# Side-chain swaps in a minibinder against an ArsR-type protein

The target was an HTH arsR-type domain-containing protein from Bacillales.

Target sequence: MGENQEDMGQAVKLYKALGEPTRLKIALLLTKESNLCFTAIGERLESVAGSTLSHHLKQLTDSGLISFRKNGSFIHYNVNREIAEKFAPYLLA

Starting binder sequence: SDNETPAEIAARKAELRQTLKNLQEDLVAIQKMIKILAQMIKEELAKAGGDRNDPEARRLVRVRRGVIAFARRIERMIRSTKRQLKALD

Folding the sequences together gives this model.
């Protein structure tokens, strides 16, 4: 057994955050395109309401899988690659 | 063990039952992701005209296989937790 209980718990948190089609699509999008702002993510996704997108991004950032950075008045999102490599590496394939 | 009071045994059983419940809920969430990935693979193959060598479809297959392997680990933990509960009966 090469993993401890904390690593397993973190992996489960990430997979729970990805257990919704829109959130999974957002995560896969951000593995391909870095540093996207809210509007850019919305444009890549079809038929997602702004309030729904905001809620999904919060759940992804709370999981630790997605990070954000403020650039002036805009927030830009990225996959946290260290977290993804350790706990959900197949997302980066 | 031999040294545990009935109250201590009951506390350990309660903890194991909570762990089992948590693992079962975790497995449901992970199985949901597996089903979502299956649908996404189907949609990606349709966009590619059924080309099973399509890079995006193949990527999604690899992702789904990894999540299935993780689900198998959760299933093993569920079995182990059930054995521990039975040992305290």
């Amino acid at each position: 057994m090469g993993e401890n209980q904390e690593d397993m718990g973190q992996a489960v948190k990430l997979y729970k955050a990805l257990g919704e089609p829109t959130r999974l699509k957002i995560a896969l999008l951000l593995t391909k395109e870095s540093n996207l702002c809210f509007t850019a993510i919305g444009e890549r996704l079809e038929s997602v309401a702004g309030s729904t997108l905001s809620h999904h991004l919060k759940q992804l950032t709370d999981s630790g899988l997605i990070s954000f950075r403020k650039n002036g008045s805009f927030i830009h999102y990225n996959v946290n690659r260290e977290i993804a490599e350790k706990f959900a590496p197949y997302l980066l394939a | 063990s031999d040294n545990e009071t009935p109250a201590e045994i009951a506390a350990r059983k309660a903890e194991l039952r909570q762990t089992l419940k948590n693992l079962q809920e975790d497995l449901v969430a992970i199985q949901k992701m597996i089903k979502i990935l299956a649908q996404m693979i189907k949609e990606e193959l349709a966009k590619a005209g059924g080309d099973r060598n399509d890079p995006e479809a193949r990527r999604l297959v690899r992702v789904r296989r990894g999540v299935i392997a993780f689900a198998r680990r959760i299933e093993r933990m569920i079995r182990s937790t059930k054995r521990q509960l039975k040992a305290l009966d």

All structures and outcomes described here came from computational prediction, and none was measured in an experiment.

## The two binder helices and the target's E20 loop

Round 1 made the swap L60V in the starting design, the first parent sequence, and was predicted to be neutral. On binder helix 2, L60 had only grazed the target's L28, and the shorter valine kept no consistent contact. So marginal a contact apparently cost little to lose, and the parent sequence stayed as it was.

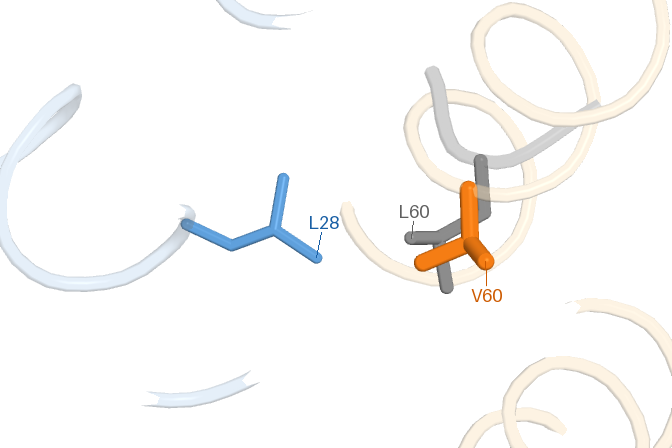
L60V beside target L28, with the old side chain in gray, the new one in orange and the target in blue. Here and below, any dashes link polar atoms that lie close in one sampled model; the text counts only contacts that most of the models share.

Round 2 combined I30V+I36L+R73Y and ranked lower. On binder helix 1, V30 still met target Y15, while L36 lay against target G19, E20 and P21 but no longer reached L24. On helix 2, tyrosine kept the contact R73 had made with target M8 but, being uncharged, could not keep its salt bridge to target E3. Either loss may have mattered, and the swaps could not be separated.

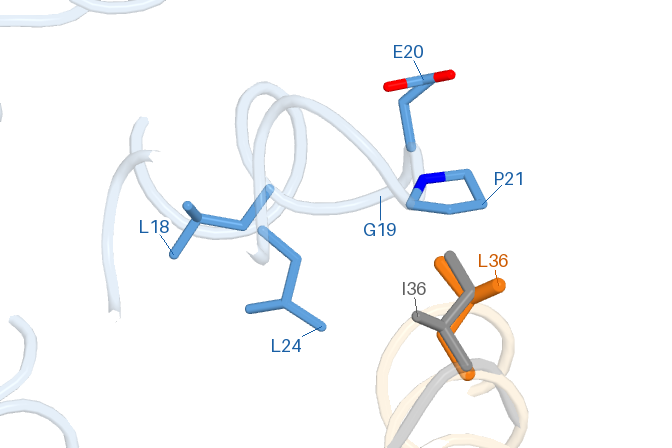
I36L with target L18, G19, E20, P21 and L24.

In round 3, V63Y+F70N+R73W ranked far lower. The binder could not be placed on the target with confidence, so there were no new contacts to interpret. In the parent sequence, F70 had covered target M8, A11, V12 and Y15, and V63 had rested against target Y90 and L91. A small polar asparagine and bulky new rings at 63 and 73 plausibly upset the fit of helix 2.

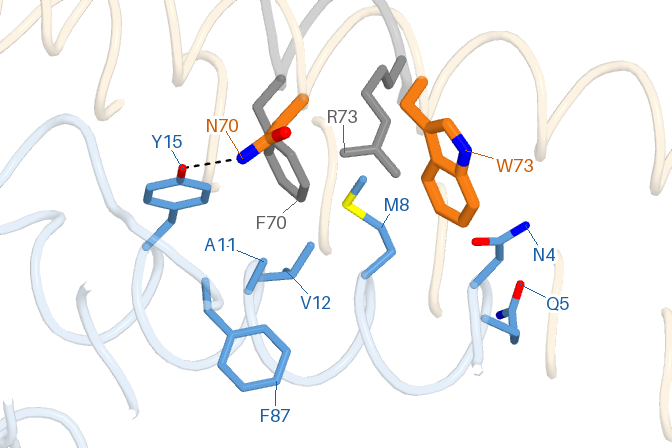
F70N and R73W near target M8, A11, V12, Y15 and F87.

With K32Q+I36D+R62Y in round 4, the modelled interaction got weaker. Binder I36 had fitted against target E20, P21 and L24, whereas aspartate only skimmed G19 and E20. Replacing a hydrophobic side chain with a negative one beside a glutamate was a likely cost. However, binder Q32 also lost a faint contact, and Y62 traded a backbone hydrogen bond for packing against target Y90 and A93.

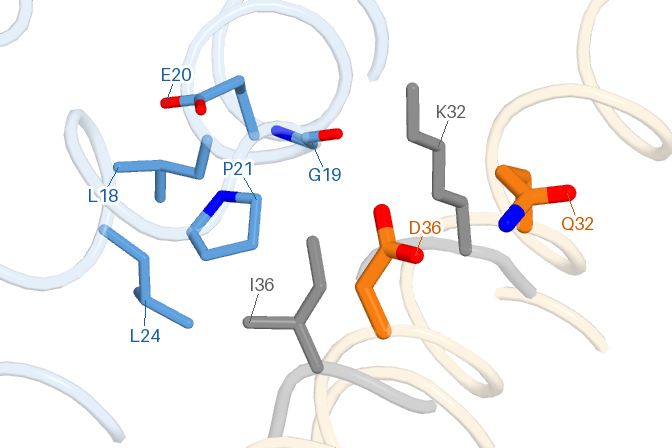
I36D and K32Q alongside target G19, E20, P21 and L24.

## Around target P21, L24 and L28

Round 5 tested M40D alone, which was predicted to be neutral. On binder helix 1, M40 had lain across target L24 and L28, while aspartate made only glancing contact with L24 and K25. A charge beside leucines is usually unwelcome. The nearby positive K25 may have eased that, as may new packing between binder L60 and target L28.

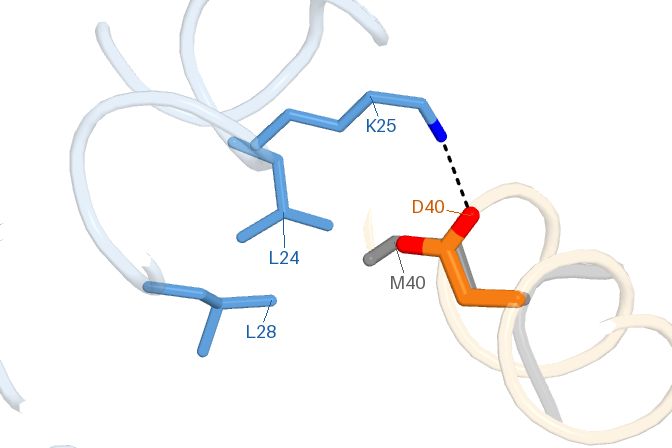
M40D facing target L24, K25 and L28.

Round 6, I36L+E56K+L60Y, ranked level with the parent sequence. Reversing the charge at binder position 56 removed its salt bridge to target K32, while Y60 reached target L28 and L36 again sat on target G19, E20 and P21. The salt bridge was either dispensable or offset by new packing. Leucine was tolerated at 36 here, which made it a less likely sole cause of the drop in round 2.

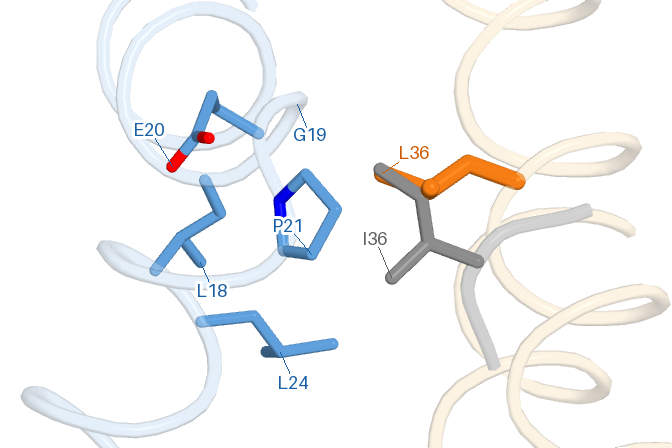
I36L next to the target stretch from L18 to P21 and nearby L24.

The swaps I36Y+R59H+V63K in round 7 were predicted to be deleterious. Binder R59 had hydrogen-bonded to target T31 and the backbone of L91, but the shorter histidine merely brushed A93. Binder Y36 missed target L24. Although K63 formed hydrogen bonds to the target backbone at L91 and A93, these evidently did not make up for the other changes.

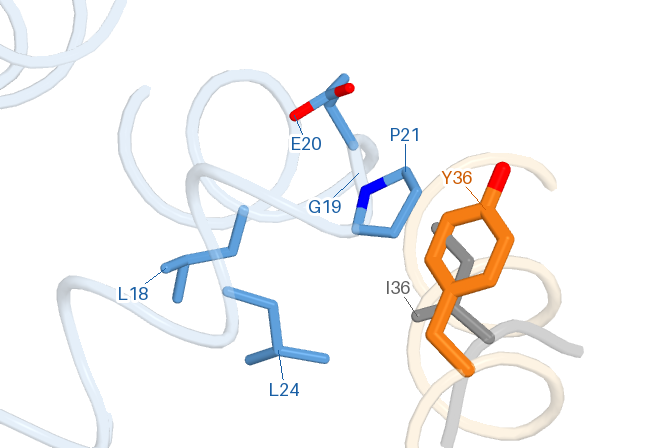
I36Y with target G19, E20, P21 and L24.

Round 8 introduced K47A, and the ranking was essentially unchanged. Neither lysine nor alanine at this helix 1 position made a lasting contact with the target. A few contacts changed elsewhere, a reminder that the details of a model can vary without affecting its rank.

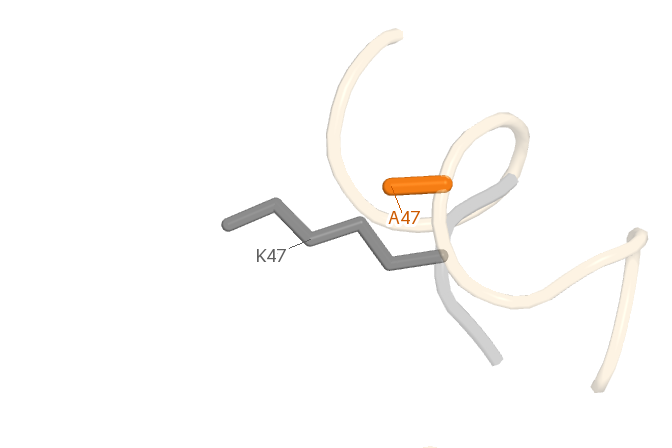
K47A on the binder, with no target residue near enough to be drawn.

In round 9, I36F+L60V+R62F weakened the modelled interaction. Binder F36 held on to target P21 and L24 but not E20, and F62 met target Y90 in place of arginine's hydrogen bond to the A93 backbone. Binder M40 also lost target L28. Since L60V had been neutral alone, one or both phenylalanines were the likelier cause. The starting design was still the parent sequence.

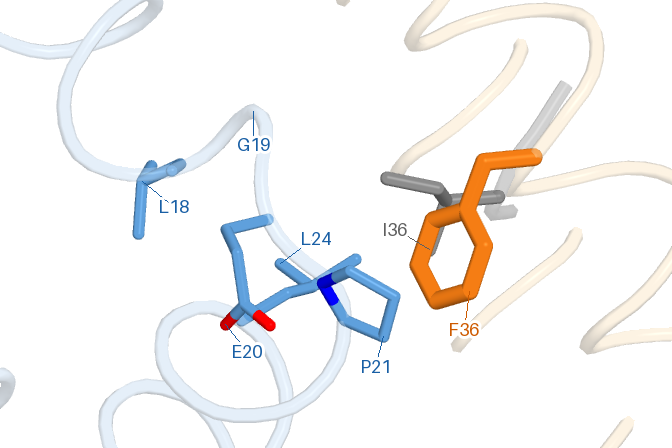
I36F beside target L18, G19, E20, P21 and L24.

Round 10 made the single swap M40F and ranked far higher. Phenylalanine kept methionine's contacts with target L24 and L28 and extended them to P21 and K25, while binder L60 also settled against L28. These target residues lay along one face of a helix, where a flat, rigid ring could cover the leucines, the proline and the carbon chain of the lysine.

Together with the neutral M40D, this suggested that methionine had made little use of a patch with much more to offer. The M40F variant became the parent sequence.

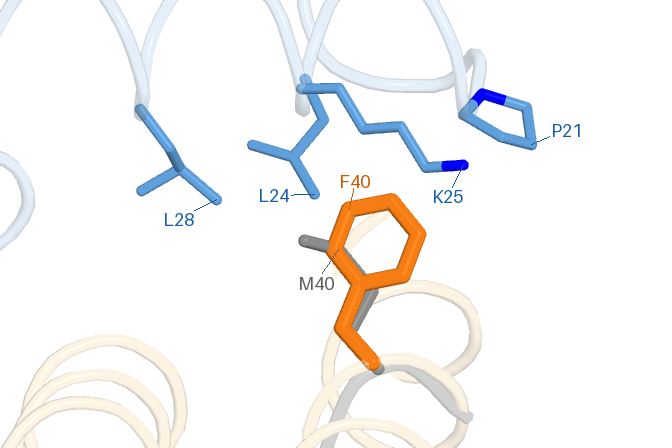
M40F against target P21, L24, K25 and L28.

## Target K32 and the helix bearing Y15

Round 11 tried R59W, which was predicted to be neutral. Binder R59 had hydrogen-bonded to target T31 and the L91 backbone, but it had also held its positive charge close to target K32. Tryptophan gave up those bonds, removed the like-charge pairing and lay against target L28, K32 and A93. Gains and losses seemed to cancel, and the swap was not kept in this round.

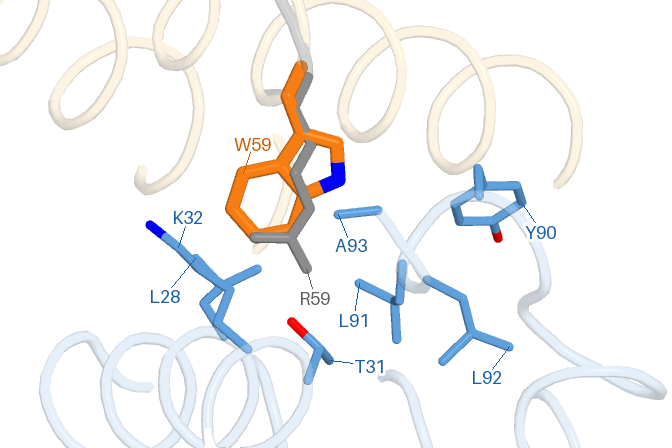
R59W among target L28, T31, K32 and Y90 to A93.

Round 12 brought I36L+R62L+F70K and left the modelled interaction about as strong as before. Binder L36 reached the same target residues as isoleucine, and L62 lost the hydrogen bond to target A93. K70 gave up target M8, A11 and V12 but both touched and hydrogen-bonded to Y15. Lysine's long carbon chain and polar tip may have partly replaced the ring, perhaps helped by a new salt bridge from binder E25 to target K16. The parent sequence was retained.

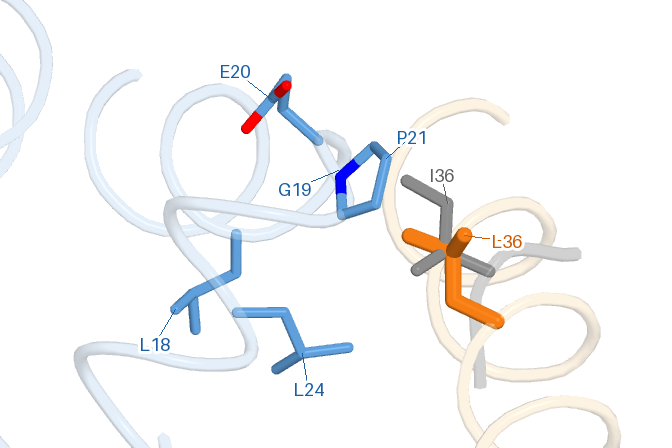
I36L near target G19, E20, P21 and L24.

In round 13, A29D+I30L+R59W was predicted to be beneficial. Binder A29 had simply rested on target K16, whereas D29 contacted both Y15 and K16 and hydrogen-bonded to the K16 backbone. L30 made firmer contact with target Y15 than I30 had in this parent sequence, and W59 leaned on target L28 and K32. The pose shifted, with binder D26 leaving its salt bridge to target K16 for a contact with Y15.

Because R59W had been neutral alone, the gain probably needed at least one of the helix 1 swaps, though neither was isolated. All three were carried into the new parent sequence.

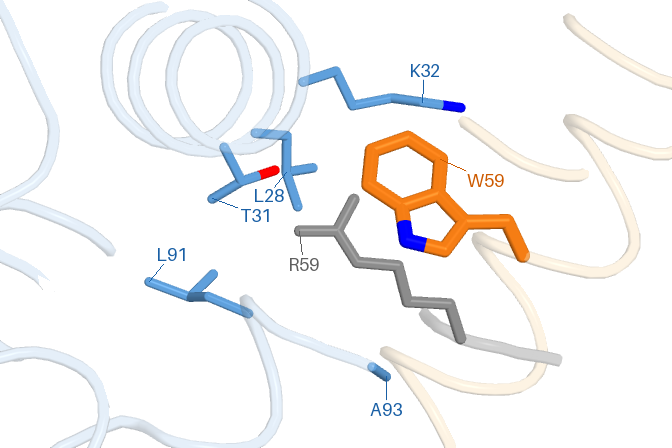
R59W with target L28, T31, K32, L91 and A93.

## Across the interface, from target M8 to L28

Round 14, F40W+W59Q+F70N, made the modelled interaction much weaker. The larger W40 kept target P21, L24 and K25 but missed L28. Binder Q59 also left L28 and hydrogen-bonded to target K32, while N70 stayed by target Y15 and hydrogen-bonded to Y90 in a shifted pose. The new polar bonds appeared to be poor substitutes for aromatic packing, but no single swap could be blamed.

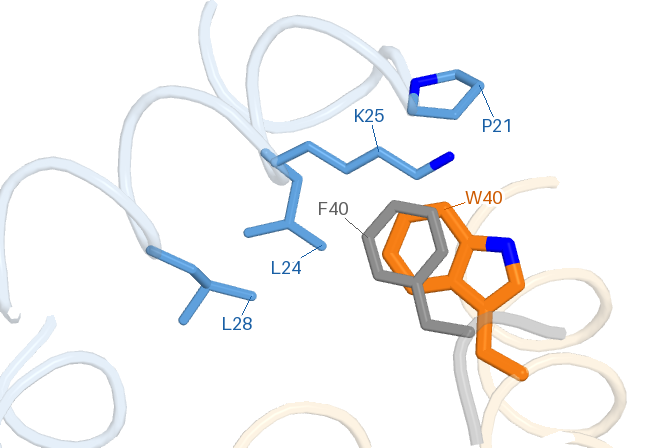
F40W facing target P21, L24, K25 and L28.

The combination E25D+D26L+L37V in round 15 was predicted to be neutral. Binder L26 spread over target A11, V12 and Y15, where aspartate had met only Y15. The shorter V37 drew back from target L24, and position 25 remained at the fringe of target V12. Hydrophobic contact gained in one place may have balanced that lost in another, and none of the swaps was kept.

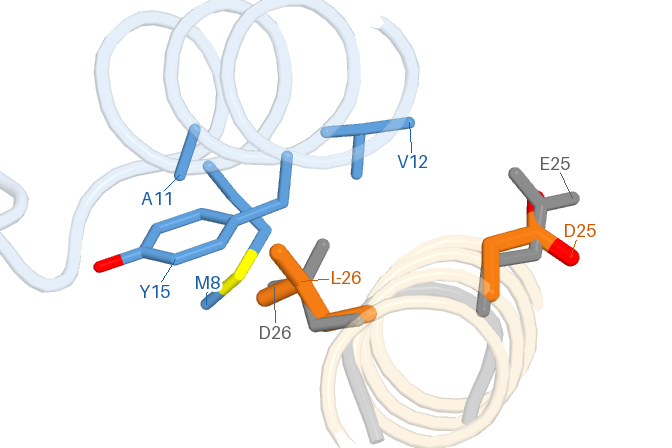
D26L and E25D beside target M8, A11, V12 and Y15.

Round 16 applied D29W+I36K+V63I and ranked far lower. Binder W29 touched target Y15, K16 and G19 but lacked aspartate's backbone hydrogen bond. K36 kept only a faint contact with target G19, where isoleucine had spanned G19, E20, P21 and L24. The pose shifted, and position 63 moved from target L28 to L91. As in round 4, a charge at 36 went with lost packing, a plausible contributor to the drop.

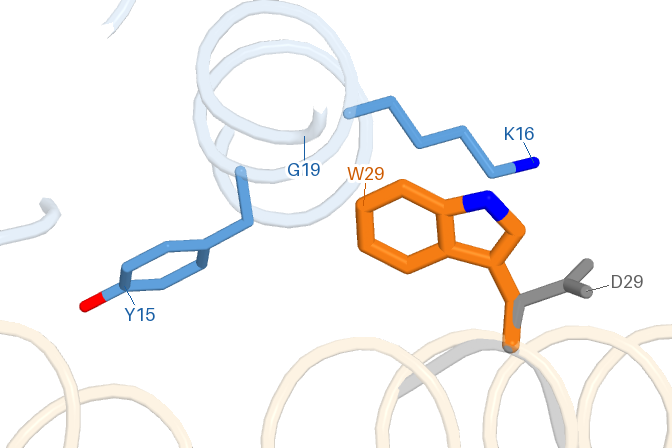
D29W near target Y15, K16 and G19, with the old binder laid onto the new pose.

In round 17, D2P ranked about the same as the parent sequence. The residue sat in a loop at the binder's N-terminus and had no stable target contact before or after. Proline restricts the backbone, but that seemed unimportant outside the helices. The swap was not carried forward.

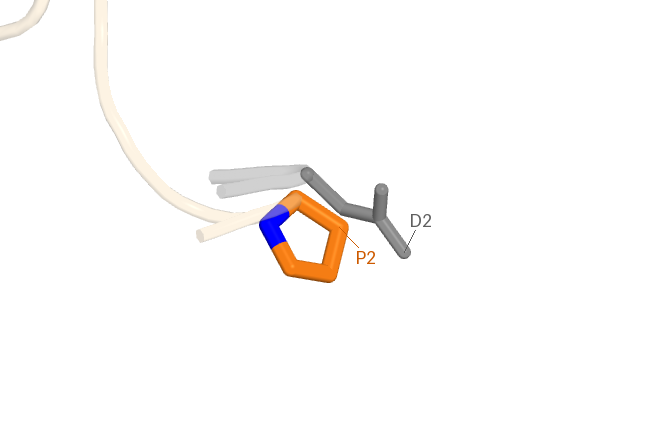
D2P on the binder, with no target residue within drawing range.

Round 18 tested F70I alone, and it was predicted to be strongly deleterious. Binder F70 had lain against the target's Y15 and Y90 rings. Isoleucine instead met target M8, A11 and Y15, and the binder adopted a different pose. Hydrophobicity alone was apparently insufficient, perhaps because a short, branched side chain lacked the necessary reach. That reading also fitted the tolerance of the long lysine in round 12, although that came with other swaps and an earlier parent sequence.

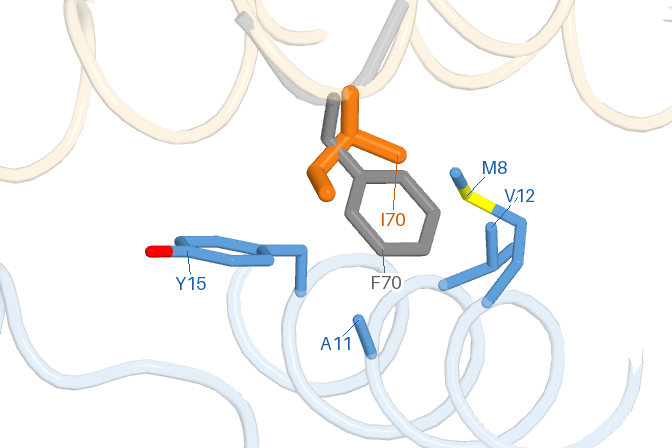
F70I with target M8, A11, V12 and Y15, the old binder superimposed on the new pose.

## The interface as a whole

The best design was the parent sequence established in round 13. It carried A29D+I30L+M40F+R59W, ranked far higher than the start and had a confidently predicted interface.

Final binder sequence: SDNETPAEIAARKAELRQTLKNLQEDLVDLQKMIKILAQFIKEELAKAGGDRNDPEARWLVRVRRGVIAFARRIERMIRSTKRQLKALD

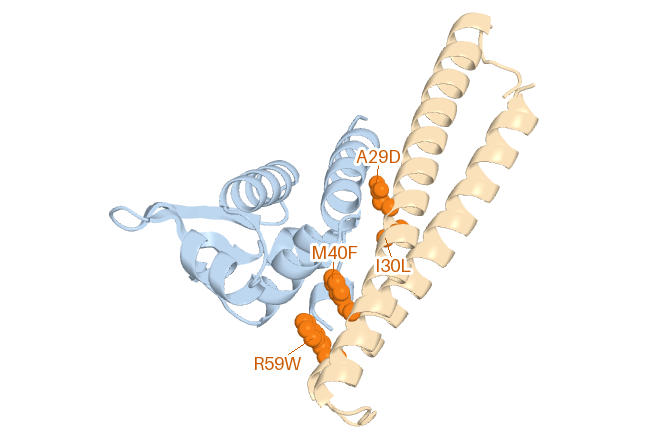
The whole final complex, with the target in pale blue, the binder in pale orange and side chains that differ from the start as orange spheres.

The predictions favored a largely hydrophobic binder face, with the clearest evidence for phenylalanine at 40, over target P21, L24, K25 and L28, and at 70, against target Y15 and Y90. At binder position 36, isoleucine or sometimes leucine suited the surface around the target's E20 loop. Binder M33, L37, V63 and V67 supplied the surrounding nonpolar contacts. D29, L30 and W59 were favored as a set, providing a hydrogen bond to the target's K16 backbone and packing at Y15, L28 and K32. Swaps at binder positions 2, 47 and 60 could be made with little predicted effect.

The predictions argued most directly against isoleucine at binder position 70. They also disfavored asparagine there, charged or aromatic residues at 36, and tryptophan at 29 or 40, although these were seen only alongside other swaps. Salt bridges to target K16 and K32 could be lost without a lower rank, so well-fitted nonpolar side chains appeared to matter more to the modelled binding strength than those charge pairs did.